The target is the HTH merR-type domain-containing protein from Enterococcus, and the binder is a 63-residue minibinder.

Target sequence: MSHLFRKLVDNENLLVGISELSQMCDISPRQLRYWEQKGFIQSVPQEENAPRKYRLPTVVKVEMIKTFLDEGFTLAKAVEKADKKIKTAHHIRKVFSGVLQNLEVINERFTIISLGPVDDEGKILHIIHDEETERLQYEVLPANQTIDFKKFKQCTSKQAE

Starting binder sequence: MRPKAKRAAIALKILDSSPEDLIDALIKLRKNNSKKKISEARYALRRFVNSYNTFVDIFEDIS

Every structure and every binding effect described here is computed, and none has been measured in a laboratory.

The first variant takes the starting design as the parent sequence and carries three substitutions: I38V, A41P and F55W, all in helix 3. Where they are made together, this binder's predicted affinity drops by a large margin, so the parent sequence stays as it is. In the parent, I38 lies against the target's E20 and Q23, A41 against its M24, and F55 against its I92. The variant's modelled pose is too uncertain to say what replaces these contacts. Proline tends to disrupt a helix, so A41P may contribute, but the three substitutions cannot be separated.

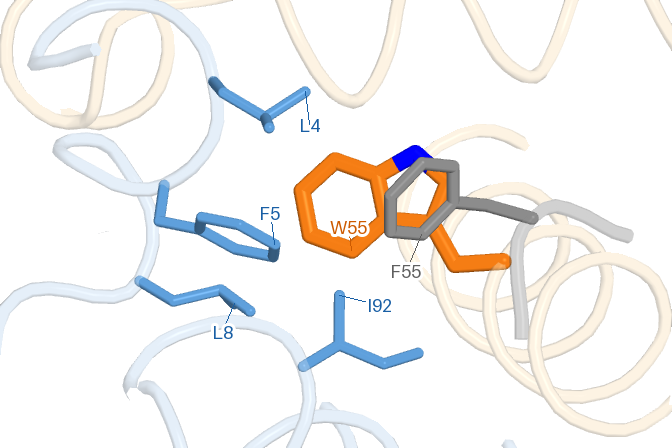
Close-up of F55W, with the old side chain in gray, the new one in orange and the target's L4, F5, L8 and I92 in blue. Only one of the repeated predictions is pictured each time, with dashes for its possible hydrogen bonds; the text counts only contacts that most of the models share.

The second variant makes one substitution, N53L, in helix 3. From what the model says, N53L likely enhances binding, and L53 is carried into the parent sequence. N53 touches only the target's K85, whereas L53 keeps that contact and adds F68. The probable reason is polarity: leucine offers a greasy surface to the phenylalanine, where asparagine offers a polar amide.

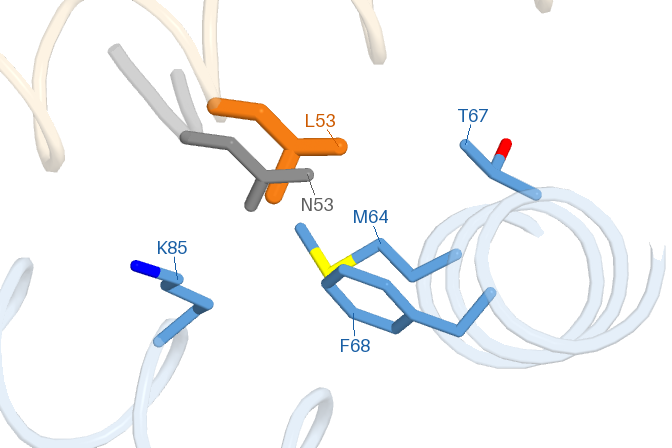
Close-up of N53L beside the target's M64, T67, F68 and K85.

The next variant pairs L15D in helix 1 with I38R in helix 3. Taken together, they appear in the predictions to disfavor binding, and the parent sequence is unchanged. L15 sits against the target's L4, which D15 only grazes. R38 keeps the contact with the target's Q23 and adds a hydrogen bond to it, yet the binder's L29 and N33 both lose their packing against the target's E20. A charged aspartate is a poor partner for a leucine, which may explain part of the loss, though the pair is not tested apart.

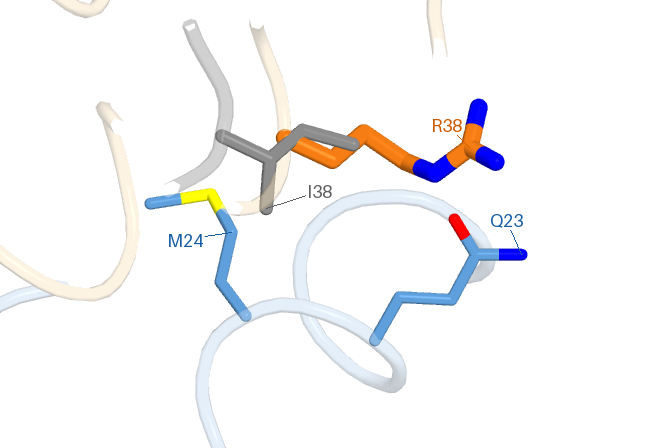
Close-up of I38R beside the target's Q23 and M24.

Variant A5G, R46E and F59Y: its predicted affinity for the target is far lower than the parent sequence's, and none of the three is kept. Position 5 has no steady contact before or after. In helix 3, R46 forms a salt bridge with the target's E63, while E46 places a second negative charge near it. Y59 keeps the contacts of F59 with the target's I92 and F96 and gains T88 and H91, including a hydrogen bond to H91. The likeliest culprit is the repulsion between E46 and E63, but the variant does not isolate it.

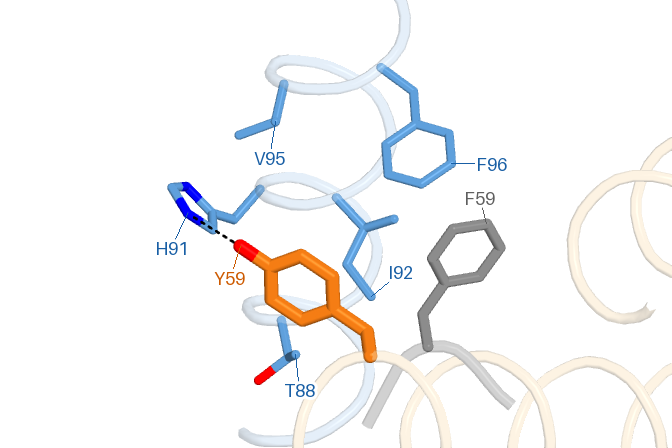
Close-up of F59Y beside the target's T88, H91, I92, V95 and F96.

The following variant combines I23L in helix 2 with R42M in helix 3. Where both are made, this binder's predicted affinity falls sharply, and the parent sequence stands. I23 touches the target's K7, L14 and L56; L23 reaches L8 instead. R42 makes hydrogen bonds to the backbone of the target's Q23 and M24, whereas M42 only rests against M24. Methionine's uncharged side chain cannot replace those hydrogen bonds, which probably matters, although the share owed to I23L remains unknown.

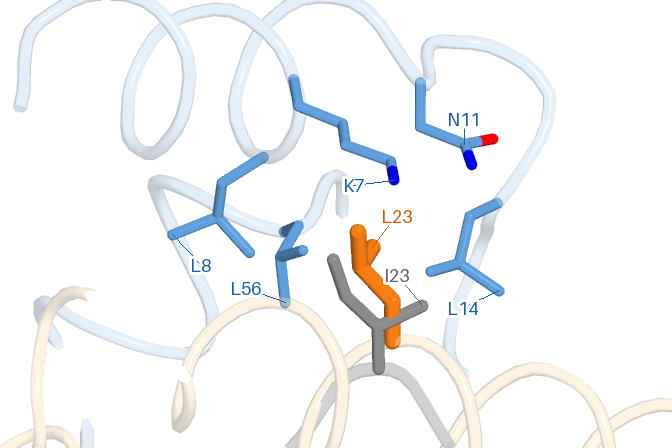
Close-up of I23L beside the target's K7, L8, N11, L14 and L56.

A9P is a single substitution in helix 1. From what the model says, it likely has no real effect on binding, and A9 is retained. A9 lies against the target's L103, and P9 has no steady contact. The modelled pose shifts as well: the binder's L15 moves from the target's L4 to L103, R42 gains a salt bridge with D26, and I58 meets T111. These gains may offset the losses.

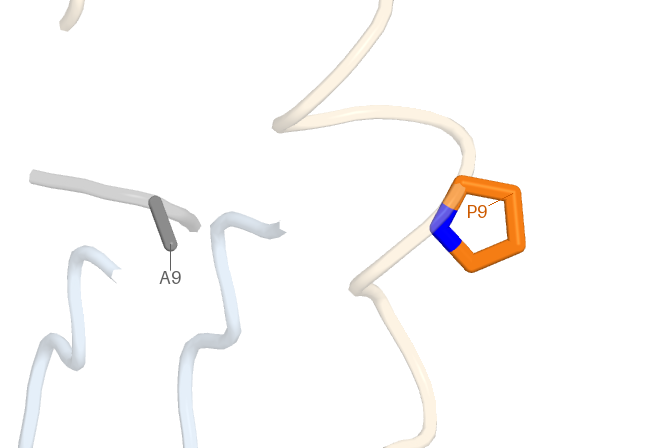
Close-up of A9P, with no target residue close enough to be drawn.

The next variant carries R2I, near the binder's start, and L22F, in helix 2. Taken together, they appear in the predictions to disfavor binding strongly, and the parent sequence is unchanged. R2 barely reaches the target's H129, and I2 has no steady contact. F22 keeps L22's hold on the target's L56 and adds M24, but elsewhere the binder's N33 loses E20 and L45 loses M24. Phenylalanine's extra bulk may crowd this site; the contacts alone do not account for so large a drop.

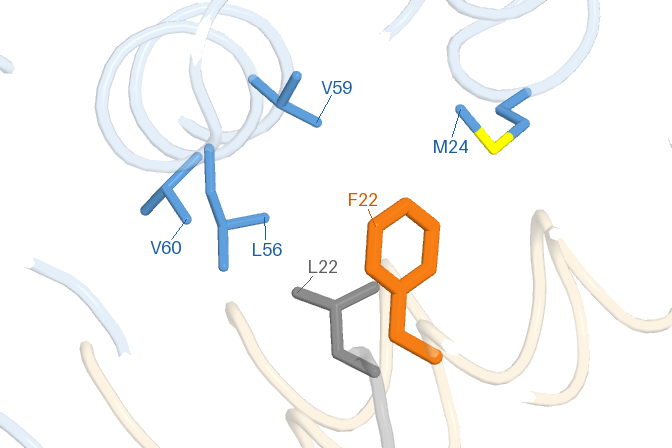
Close-up of L22F beside the target's M24, L56, V59 and V60.

Variant A9Q, L12M and L53V: its predicted affinity for the target is lower than the parent sequence's, and all three are dropped. In helix 1, Q9 gives up A9's contact with the target's L103, and M12 keeps L103 but loses M1. In helix 3, V53 touches the target's M64 in place of the F68 and K85 held by L53. The pose also shifts, and F55 leaves the target's F5. Valine is shorter than leucine, which may be why F68 is lost, but the drop cannot be assigned to one substitution.

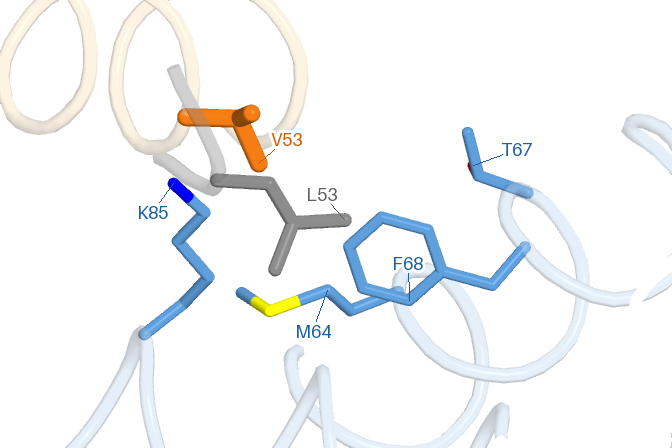
Close-up of L53V beside the target's M64, T67, F68 and K85.

I23L returns in the next variant, this time with E60R at the far end of helix 3. Where the two are made, this binder's predicted affinity falls steeply, and the parent sequence stands. L23 keeps the target's K7 but exchanges L14 and L56 for L8. E60 forms a salt bridge with the target's K85 and lies against T88; R60 has no salt bridge and hardly meets T88. A new salt bridge joins the binder's D24 to the target's K7. Placing a positive charge where K85 had a negative partner is a plausible cause, though I23L is again present.

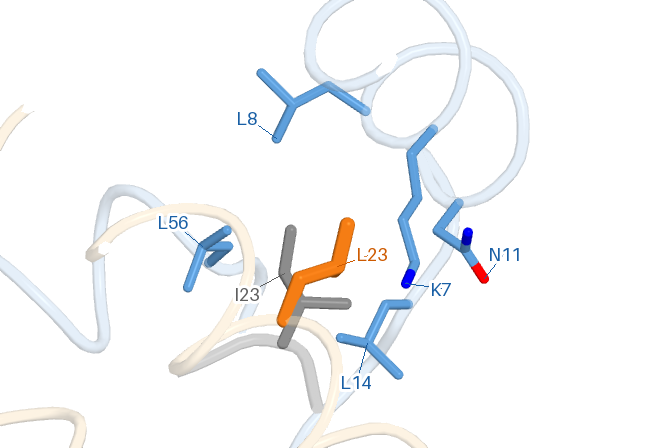
Close-up of I23L beside the target's K7, L8, N11, L14 and L56.

Another variant makes I27V in helix 2 with A41Y and L45M in helix 3. From what the model says, this set likely diminishes binding by a large margin, and nothing is carried forward. I27 only brushes the target's L14, and V27 has no steady contact. Y41 still meets the target's M24, as A41 does. L45 spans M24, V59, V60 and E63, while M45 keeps only V60 and E63. New salt bridges, from the binder's R30 to the target's E20 and from R42 to D26, do not rescue the prediction. Tyrosine is much larger than alanine and may force the helix to adjust, but the set leaves this unproven.

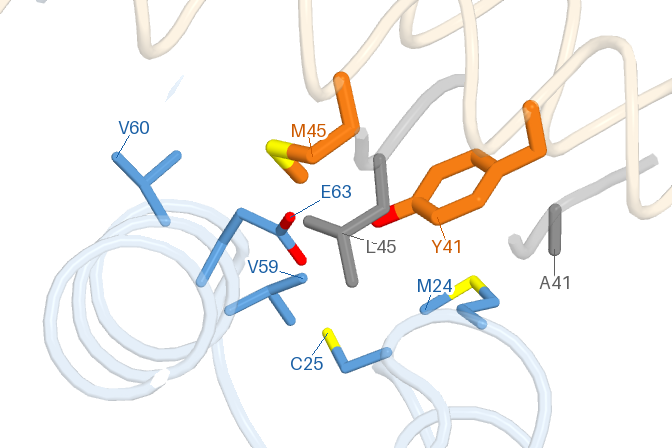
Close-up of L45M and A41Y beside the target's M24, C25, V59, V60 and E63.

The next variant joins A8F in helix 1 to R42K in helix 3. Taken together, they appear in the predictions to favor binding, and both enter the parent sequence. A8 has no steady contact, whereas F8 lies against the target's F96. K42 gives up R42's hydrogen bonds to the backbone of Q23 and M24, but keeps its packing against M24 and forms a salt bridge with D26. The binder's L12 also gains the target's I113. The new aromatic contact and the new charge pair are both reasonable sources of the gain, and their shares are unknown.

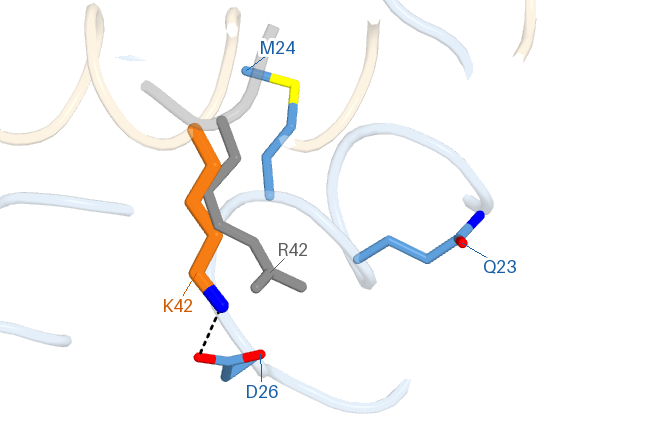
Close-up of R42K beside the target's Q23, M24 and D26.

Variant A5L and Y52L: its predicted affinity for the target is similar to the parent sequence's, so neither is adopted. In helix 1, L5 settles against the target's L136, which A5 merely grazes. In helix 3, L52 keeps Y52's contacts with the target's F5 and M64 but loses A89. The gain at one end may balance the loss at the other.

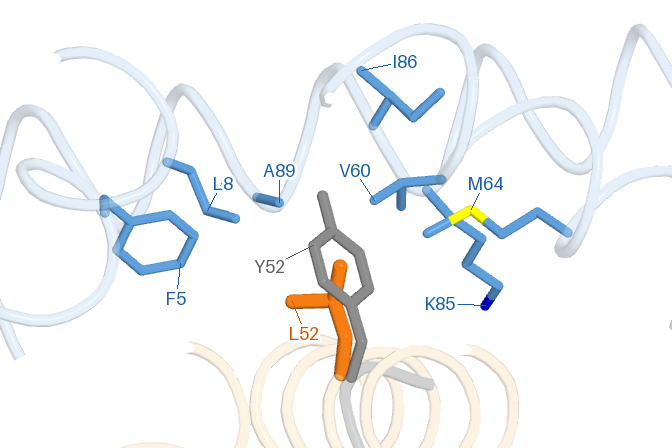
Close-up of Y52L beside the target's F5, L8, V60, M64, K85, I86 and A89.

L45H is made alone, in the middle of helix 3. Where it is made, this binder's predicted affinity falls by a large margin, and L45 is kept. L45 covers the target's M24, V59, V60 and E63. H45 loses V60 but gains a hydrogen bond to the backbone of V59, and the binder's L22 parts from L56. Histidine is more polar than leucine, which probably suits this largely greasy patch poorly.

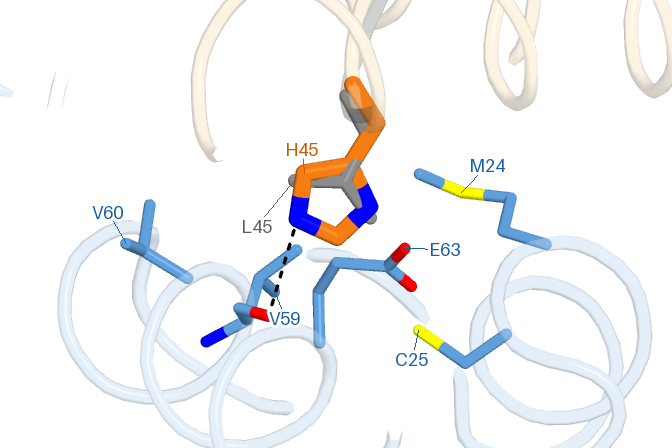
Close-up of L45H beside the target's M24, C25, V59, V60 and E63.

The next variant unites A9V in helix 1, E20R in helix 2 and R46K in helix 3. From what the model says, the set likely enhances binding, and all three join the parent sequence. V9 keeps A9's contact with the target's H129 and adds I113. R20 loses E20's salt bridge with the target's K7 and touches nothing steadily. K46 preserves the salt bridge with the target's E63. Elsewhere, the binder's L12 and L15 reach F96 and K13 bonds to T111, while L15 leaves L4. Valine's larger hydrophobic surface may help, but no single substitution can claim the gain.

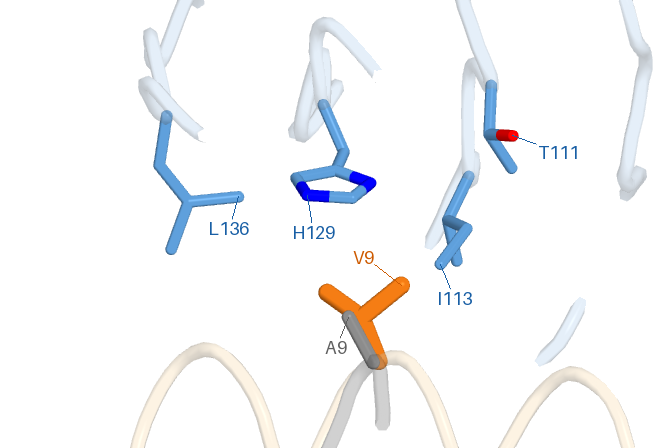
Close-up of A9V beside the target's T111, I113, H129 and L136.

I23L appears once more, now with A41L in helix 3. Taken together, they appear in the predictions to disfavor binding strongly, and the parent sequence is unchanged. L23 trades the target's L8 for L14, and L41 still meets M24 as A41 does. Around them, the binder's L26 loses M24, and N33 loses both its packing and its hydrogen bond with E20. Leucine's added bulk at position 41 may disturb the fit, though this remains a guess.

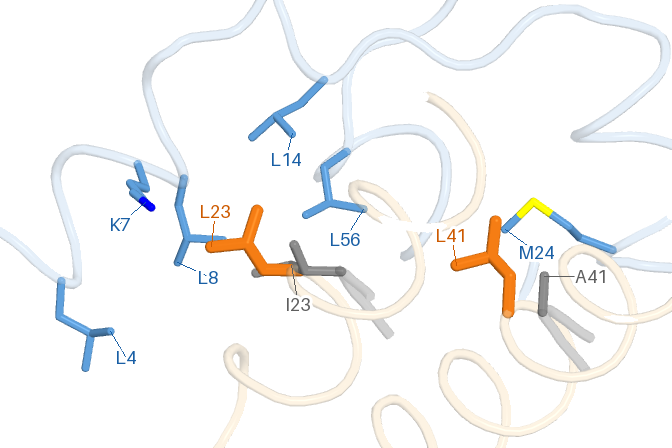
Close-up of I23L and A41L beside the target's L4, K7, L8, L14, M24 and L56.

Variant P19G: its predicted affinity for the target is similar to the parent sequence's, and P19 is retained. In the loop before helix 2, P19 rests against the target's L4 and F5; G19, with no side chain, scarcely reaches L4. The binder's K6, I10 and L12 gain E134, H129 and L103, while L12 and L15 lose F96 and K13 loses its bond to T111. The exchange looks roughly even.

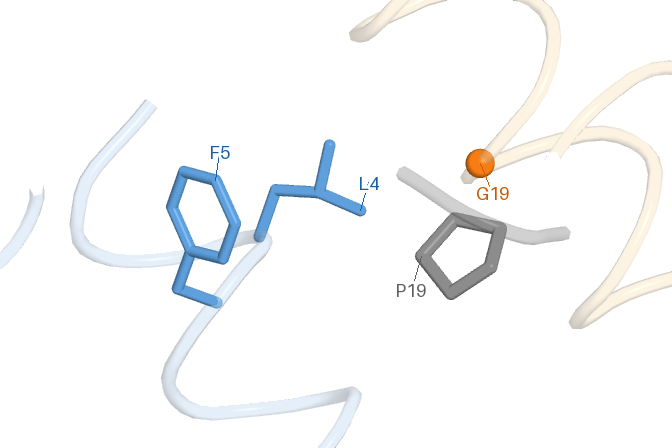
Close-up of P19G beside the target's L4 and F5.

The best design overall is therefore the parent sequence carrying A8F, A9V, E20R, R42K, R46K and N53L, with a predicted affinity far above that of the starting design.

Final binder sequence: MRPKAKRFVIALKILDSSPRDLIDALIKLRKNNSKKKISEAKYALKRFVNSYLTFVDIFEDIS

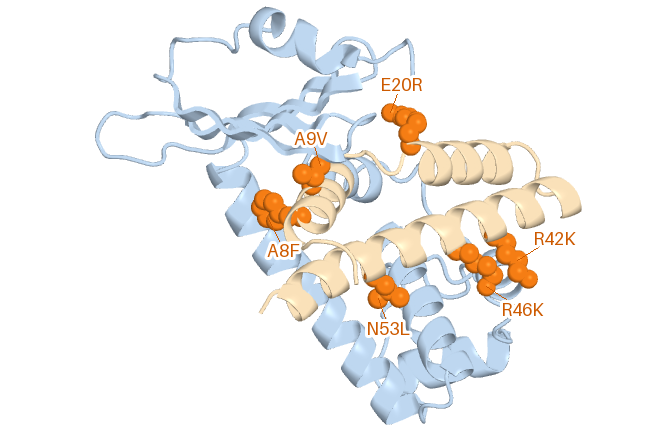
The whole final complex, with the target in pale blue, the binder in pale orange and the side chains that differ from the start as orange spheres.

The predictions favor a binder whose helix 3 presents a greasy face edged with charge. Position 45 calls for leucine, against the target's M24, V59, V60 and E63; histidine alone is costly there, and methionine fares badly in company. Position 53 favors leucine, which reaches F68. Position 46 seems to need a positive charge opposite E63, and position 42 a basic residue near M24 and D26, while position 60 probably wants its negative charge facing K85. These charge lessons come from combined substitutions and are less certain.

In helix 1, phenylalanine at position 8 and valine at position 9 occur in favored sets, against F96 and against I113 and H129, though neither is tested alone. In helix 2, I23 is best left in place: leucine there accompanies a large predicted loss every time, but never by itself. Position 41 is probably best kept small, since proline, tyrosine and leucine all appear in strongly disfavored sets. The loop at position 19 tolerates change, and the salt bridge from position 20 to K7 seems dispensable. What to avoid, above all, is a polar side chain in the greasy patch around position 45 and, more tentatively, a charge placed beside its like.